The target is a bacterial HIT domain-containing protein. Its binding site spans helices, neighbouring loops and a little of one strand, and the binder is a 113-residue nanobody.

Target sequence: MDHVDFNCIFCAIAAKRAPAALVYESSDALAFLDIHPITQGHVLIIPKKHCRNVFDIDDASGKSAMHAARVVARAMRIGFNADGMNLFQSSERAGGQDVFHFHFHLIPRFQGDGLMARDGNDRLMRWRARGNPTPAELDAIAEKIRAQIIEDPAQSAAEDE

Starting nanobody: DVQLQASGGGSVQAGGSLRLSCVASQNLDRFNQMGWYRQVPGSQRERVALILLFWTQYAGSVEGRFTISRDNAKNSIYLQMNNLKPEDSAVYYCRAHNRVSYWGQGTQVTVSS

Here is the predicted structure of the unmutated complex.
């Protein structure tokens, strides 16, 4: 099966062979905290199936990743009173991709937080700072996010209804 | 059932310092986010500083001058305000949030030139 890359750290996380601060899991997607976050609550969301990026992800994997993003974003909006959210995916090095397994970045925003720079008159997505939390700190943040999740019933496996 | 009591406001000359305190009636660990806001008459309430679990955030106008902190043993958050300017004059409100926001009563800060 060419859907698993044994050298891919995100595949290892999805298979539970590498540790991660897990926030949400469905049958086909996984959400966990970035270990070098731009801000508290910087979540990565991946399909469990190895898809490189936007150019080759299948519809089912894309739908599962987007659903997970929606669930987690709502939890952070409600639980942390986030004023906004960034959701983005980068494809290939020219787009800024550095791990070649499809992943959404989900970043909670607070008005005036200064996390994005402006370049001229346009809004430029230049992230200024990254944190380096400990594994214990990441686990604590993940627990707070999990506590706010309102998970849909286990109808993910019954989506054909 | 969450009560927040803000205090520490007062009058000070420009360049001076004040420390605001906000005491919660419950353990701070139940909240996901706390912060300080300020309001002048006729304007919307604006965010001054936030404290999350391990992350703080400041409005650009106060960065480098104000510091938010917490003391879980005293169920309290603080705002240390240094190098105060007349434009910092406002009523300051503390807030604690977990699904719902709870607001303290305001404390007046007046900075004279």
């Amino acid at each position: 099966m060419d859907h698993v890359d044994f050298n891919c750290i995100f595949c290892a996380i999805a298979a539970k062979r590498a540790p991660a601060a897990l926030v949400y899991e469905s049958s086909d997607a996984l959400a966990f905290l970035d270990i070098h976050p731009i801000t508290q609550g910087h979540v990565l969301i991946i399909p469990k199936k190895h898809c490189r990026n936007v150019f080759d992800i299948d519809d089912a994997s894309g739908k599962s990743a987007m659903h997970a993003a929606r669930v987690v974003a709502r939890a952070m909006r409600i639980g942390f009173n986030a004023d906004g959210m960034n959701l983005f995916q980068s494809s290939e090095r020219a787009g800024g991709q550095d791990v070649f397994h499809f992943h959404f970045h989900l970043i909670p925003r607070f008005q005036g937080d200064g996390l994005m720079a402006r370049d001229g008159n346009d809004r430029l997505m230049r992230w200024r700072a990254r944190g380096n939390p400990t594994p214990a700190e990441l686990d604590a943040i993940a627990e707070k996010i999990r506590a706010q999740i309102i998970e849909d019933p286990a109808q993910s496996a019954a989506e054909d209804e | 059932d969450v009560q927040l009591q803000a205090s520490g406001g007062g009058s000070v000359q420009a360049g001076g310092s004040l420390r605001l305190s906000c005491v919660a009636s419950q353990n701070l660990d139940r909240f996901n986010q706390m912060g300080w806001y300020r309001q002048v008459p006729g304007s919307q309430r604006e965010r001054v500083a936030l404290i999350l679990l391990f992350w703080t955030q400041y409005a650009g106008s106060v960065e480098g001058r104000f510091t938010i902190s917490r003391d879980n043993a005293k169920n309290s958050i603080y705002l240390q305000m240094n190098n105060l300017k007349p434009e910092d004059s406002a009523v300051y409100y503390c807030r604690a949030h977990n699904r719902v926001s709870y607001w303290g009563q305001g404390t007046q800060v007046t900075v004279s030139s």

Residues are numbered sequentially along each chain, without an antibody numbering scheme. All structures and binding outcomes here are computed estimates, and none has been measured. Each step makes one mutation in the best design so far and is compared with that design.

## Step 1: F54Y

Problem: The binder's F54, in CDR2, packs against target E137, A140 and I141, and its backbone hydrogen-bonds to target Q40. Is F54Y predicted to retain less affinity than the starting design?

Solution: Yes, it retains less, and no reliable pose emerges. The added hydroxyl may be hard to fit or solvate against this helix.

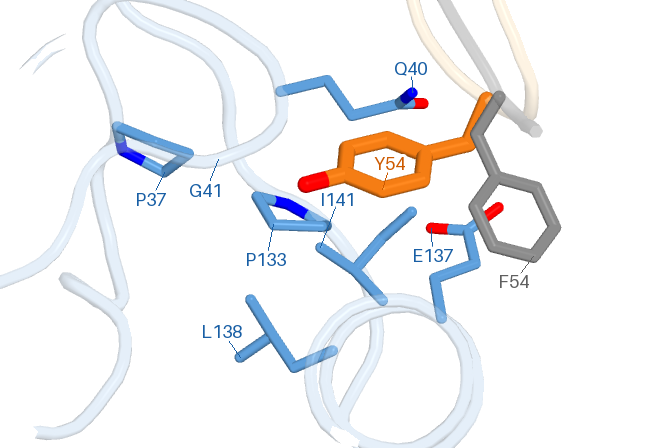
F54Y near target Q40, E137 and I141, with the old side chain gray, the new one orange and target residues blue. These views use one predicted model apiece and draw its polar contacts as dashes; the text follows the consensus of the predictions, so the two can differ.

## Step 2: L53Y

Problem: Next door, binder L53 lies against target A140, I141 and K144, with a backbone hydrogen bond to target Q40. Is L53Y a predicted help, a hindrance or neither?

Solution: A hindrance, with the binder's placement left uncertain. Tyrosine is probably too bulky for the space leucine fills.

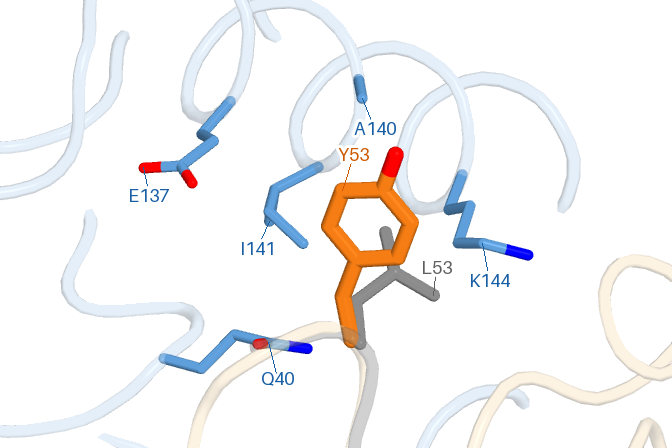
L53Y beside target Q40, A140, I141 and K144.

## Step 3: N32F

Problem: Binder N32, in CDR1, rests on target G79 and F80 and hydrogen-bonds to the G79 backbone. Is N32F predicted to strengthen or weaken binding?

Solution: To weaken it, and the complex cannot be modelled with confidence. Phenylalanine cannot supply that side-chain hydrogen bond and may crowd the helix.

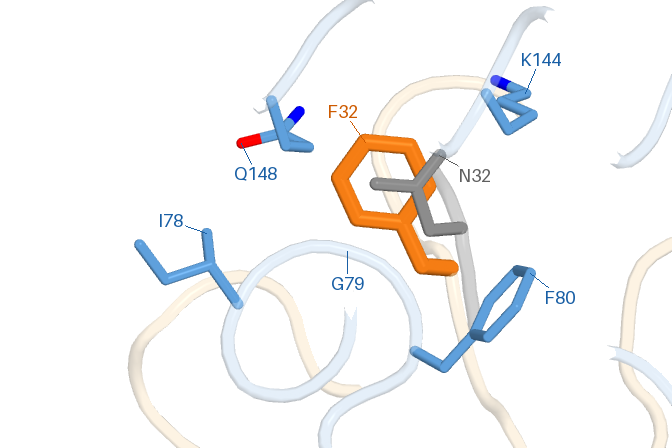
N32F near target G79, F80 and K144.

## Step 4: L50F

Problem: Binder L50, in CDR2, packs against target F110. Does L50F bring stronger predicted binding?

Solution: Yes, far stronger, and L50F is carried forward. F50 still meets F110, and the pairing of two aromatic rings likely gives a fuller fit. Binder Q57 gains a hydrogen bond to the target Q111 backbone, while binder L53 loses its backbone bond to Q40.

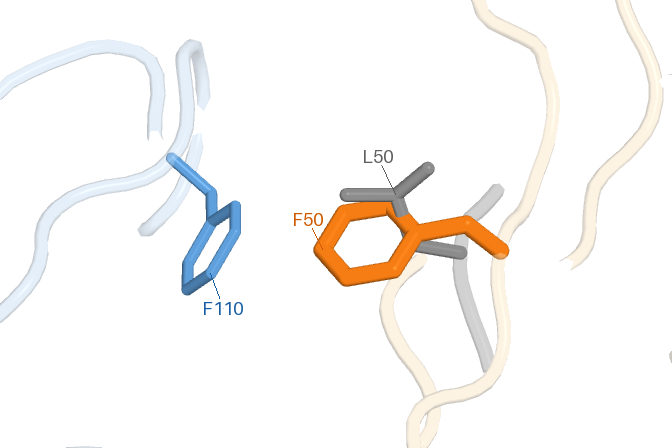
L50F with target F110.

## Step 5: R99N

Problem: Binder R99, in CDR3, lies along target I78 and Q148, hydrogen-bonding to Q148 and the A147 backbone. Does R99N leave less predicted affinity than the best design so far?

Solution: Yes, less. N99 keeps the I78 contact and the Q148 bond but loses the rest, probably for lack of reach. Binder H97 also leaves target F80, and binder N98 loses its bond to Q148.

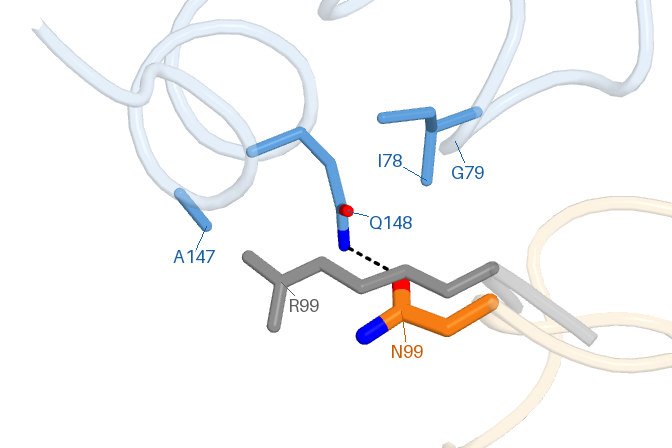
R99N near target I78, A147 and Q148.

## Step 6: L53F

Problem: Binder L53 sits against target A140, I141 and K144. What is the predicted verdict on L53F: help, hindrance or neither?

Solution: A large hindrance. F53 keeps I141 and K144 but trades A140 for target Q40 and F80, and binder L52 comes away from Q40. As with tyrosine, the ring seems to fit less well than a compact, branched chain.

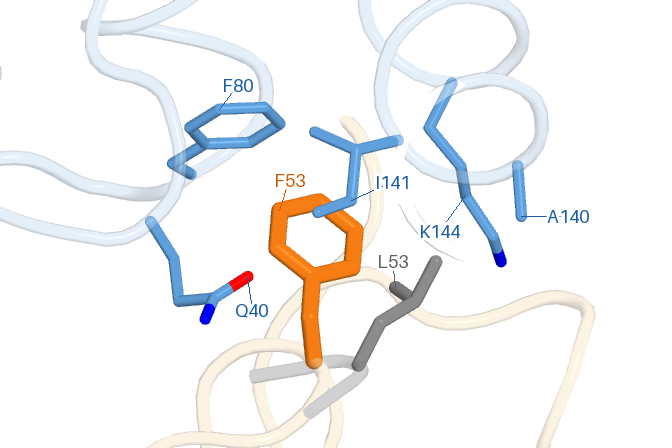
L53F among target Q40, F80, A140, I141 and K144.

## Step 7: Q33N

Problem: Binder Q33, beside N32 in CDR1, hydrogen-bonds to the backbone of target F80. Is Q33N expected to strengthen or weaken binding?

Solution: To weaken it. The bond survives, but binder N32 stops packing against target G79. Making the same bond with a shorter side chain may pull the loop out of position.

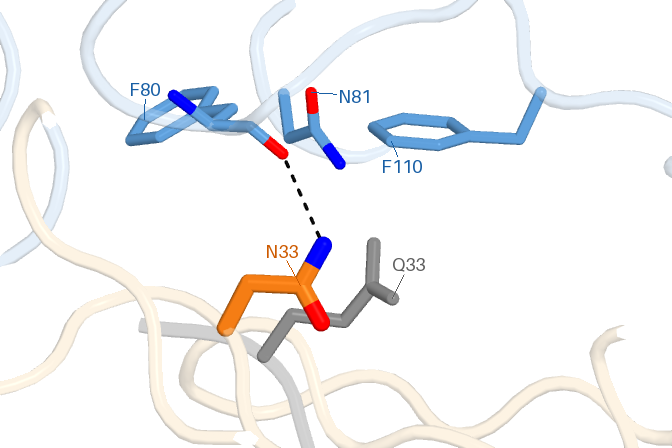
Q33N near target F80, N81 and F110.

## Step 8: Q57E

Problem: Binder Q57, in CDR2, touches target D113 and hydrogen-bonds to the target Q111 backbone. Does Q57E produce stronger binding in the model?

Solution: No, predicted binding weakens. E57 gains a salt bridge with target R130 but loses the Q111 bond. It also puts a negative charge against D113, which plausibly offsets the gain.

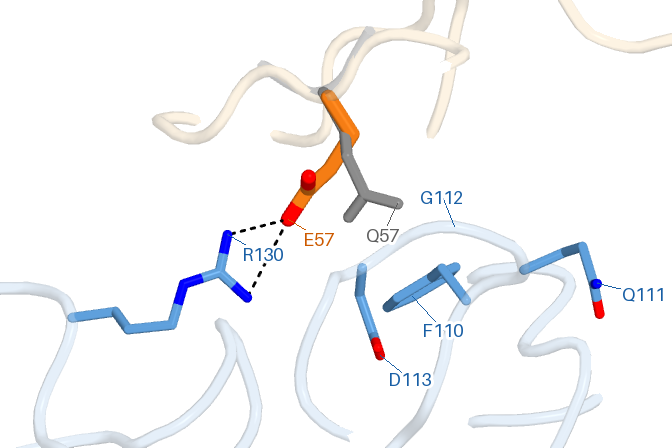
Q57E near target Q111, D113 and R130.

## Step 9: Q33M

Problem: Binder Q33 still makes its bond to the target F80 backbone. Is Q33M predicted to hold less affinity than the best design so far?

Solution: Yes, much less, with no dependable pose. Methionine has similar length but no amide. Together with Q33N, this suggests that both reach and hydrogen bonding matter here.

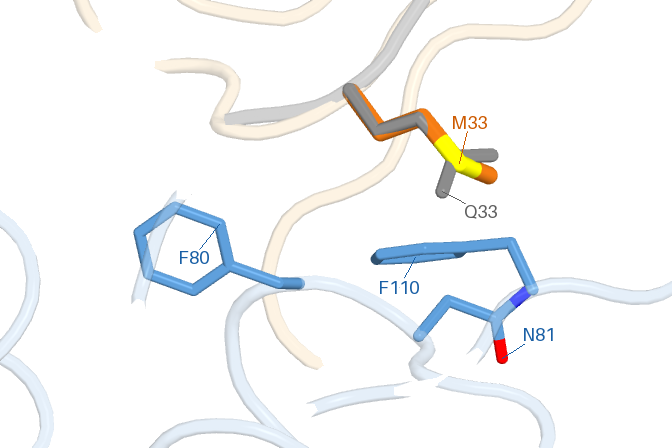
Q33M laid onto the earlier design's pose, near target F80, N81 and F110.

## Step 10: D29S

Problem: Binder D29, in CDR1, hydrogen-bonds through its backbone to target K144. Would D29S help, hinder or do neither for predicted binding?

Solution: Neither, really, so D29 stays. S29 makes the same backbone bond, which suggests that the acidic side chain contributes little.

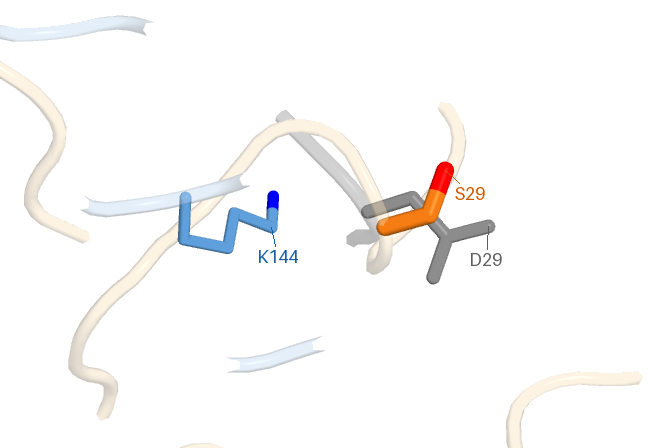
D29S with target K144.

## Step 11: L52E

Problem: Binder L52, in CDR2, packs against target Q40 and F110. Is L52E predicted to strengthen or weaken binding?

Solution: To weaken it greatly, leaving no convincing pose. Burying a carboxylate beside the F110 ring would likely be costly.

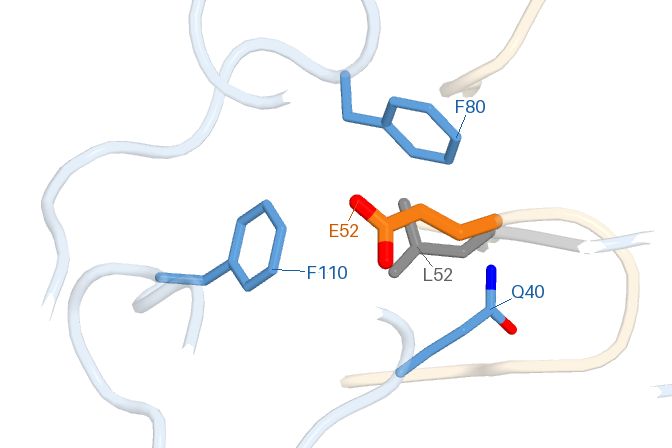
L52E laid onto the earlier design's pose, near target Q40, F80 and F110.

## Step 12: L52R

Problem: L52R places a positive charge at that same binder position, against target Q40 and F110. Does stronger predicted binding result?

Solution: No, it is far weaker, and the pose is again uncertain. This largely nonpolar spot appears to suit neither charge, and arginine adds bulk too.

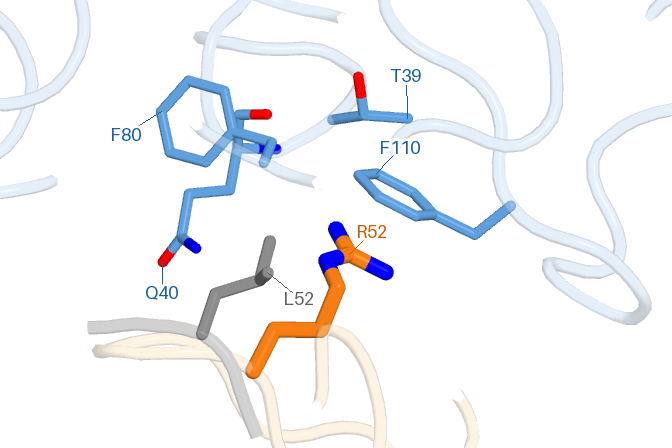
L52R near target T39, Q40, F80 and F110.

## Step 13: R95F

Problem: Binder R95, at the base of CDR3, only grazes target N81. Does R95F retain less predicted affinity than the best design so far?

Solution: No, about the same, and R95 stays. F95 also just brushes N81. Elsewhere, binder R47 and L53 gain packing, while binder D29, N32 and Q57 each lose a contact. These shifts may roughly cancel.

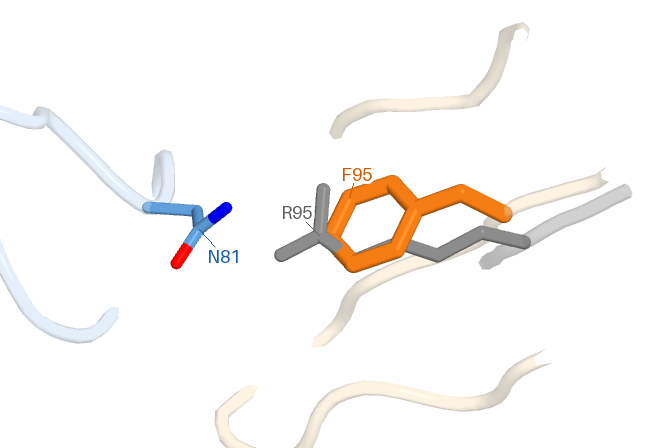
R95F with target N81.

## Step 14: L53S

Problem: L53S puts a small polar residue where binder L53 meets target A140, I141 and K144. Is it a computed help, a hindrance or neither?

Solution: A large hindrance, and the binder finds no settled placement. Serine probably leaves the helix's nonpolar surface uncovered. With both larger rings also faring worse, leucine looks well matched in size and shape.

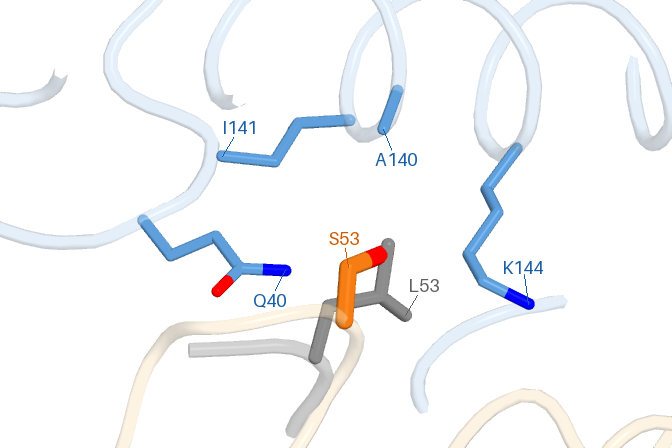
L53S near target Q40, A140, I141 and K144.

## Step 15: L52V

Problem: L52V shortens the binder side chain that touches target Q40 and F110 while keeping it nonpolar. Is it predicted to strengthen or weaken binding?

Solution: To weaken it sharply. V52 keeps F110 and swaps its Q40 packing for a backbone hydrogen bond, while binder L53 picks up target F80. These contacts hardly explain so large a drop, though valine may underfill the space.

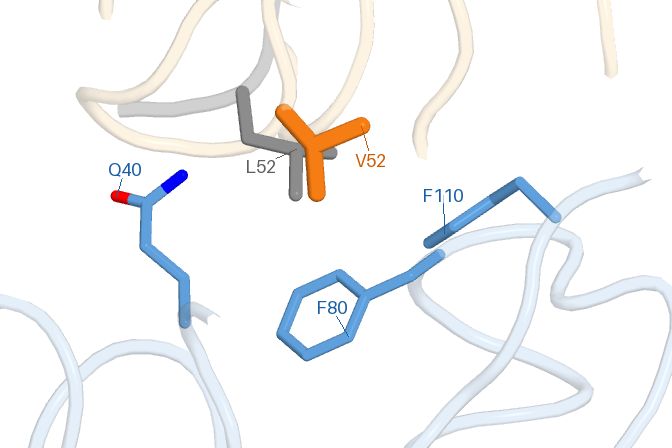
L52V near target Q40, F80 and F110.

## Step 16: D29E

Problem: D29E lengthens the acidic binder residue whose backbone bonds to target K144. Does it bring stronger predicted binding?

Solution: No, binding about matches the best design so far, which stands. As with serine, the backbone bond persists, so the side chain seems to matter little.

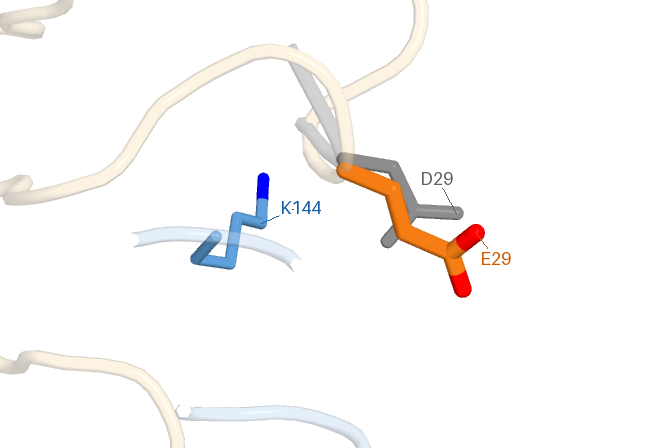
D29E with target K144.

## Step 17: S101G

Problem: Binder S101, in CDR3, has no lasting contact with the target. Is S101G predicted to retain less affinity?

Solution: No, it holds more, and S101G joins L50F. G101 makes no steady contact either. However, binder N32 and Q33 gain hydrogen bonds to target K144 and N81 respectively, while binder H97 leaves target F80. The effect is presumably indirect, with glycine's flexibility letting the loops settle differently.

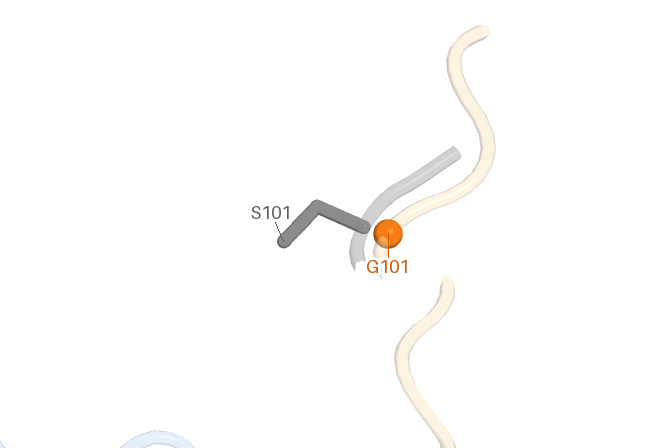
S101G, with no target residue close enough to be drawn.

## Step 18: Q57F

Problem: Binder Q57 hydrogen-bonds to the target Q111 backbone and touches target D113. What is the modelled verdict on Q57F: help, hindrance or neither?

Solution: A help, and it is kept. F57 gives up the bond but lies across target Q111, G112 and D113. A flat, uncharged ring likely suits this loop, where glycine leaves the backbone exposed. Binder L52 trades Q40 packing for a backbone bond and reaches target F80, and binder L53 gains Q40. Binder N32 loses its contacts with F80 and K144.

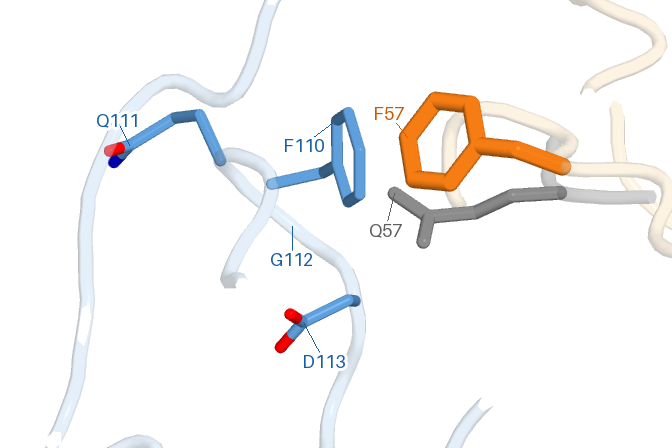
Q57F beside target F110, Q111, G112 and D113.

## The final design

The best design overall is L50F/Q57F/S101G. It is predicted to bind far better than the start, with a confidently modelled interface.

Final nanobody: DVQLQASGGGSVQAGGSLRLSCVASQNLDRFNQMGWYRQVPGSQRERVAFILLFWTFYAGSVEGRFTISRDNAKNSIYLQMNNLKPEDSAVYYCRAHNRVGYWGQGTQVTVSS

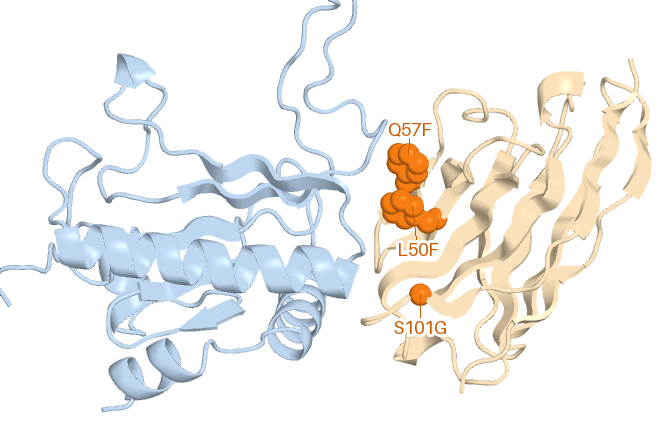
The final complex, with the target pale blue, the binder pale orange and side chains that differ from the start shown as orange spheres.

## What this target wants

The predictions favor a nonpolar CDR2 with closely matched shapes. That means phenylalanine at binder 50 against target F110, at 57 across the Q111 to D113 loop, and at 54 against E137, A140 and I141. Leucine is preferred at binder 52, against target F80 and F110, and at 53, against I141 and K144.

Around this core, they favor polar binder side chains that reach the target's backbone: N32 to G79, Q33 to F80, and the long R99 to Q148. Binder H97 bonds to the target I78 backbone, framework R47 forms a salt bridge with target D83, and binder W55 meets Q40 and F110, although these three are untested. Glycine at binder 101 appears to help indirectly, and positions 29 and 95 tolerate the replacements tried.

The predictions argue against charge or valine at binder 52, rings or serine at 53, tyrosine at 54 and glutamate at 57. They also disfavor nonpolar replacements at 32 and 33, and shortening to asparagine at 33 or 99.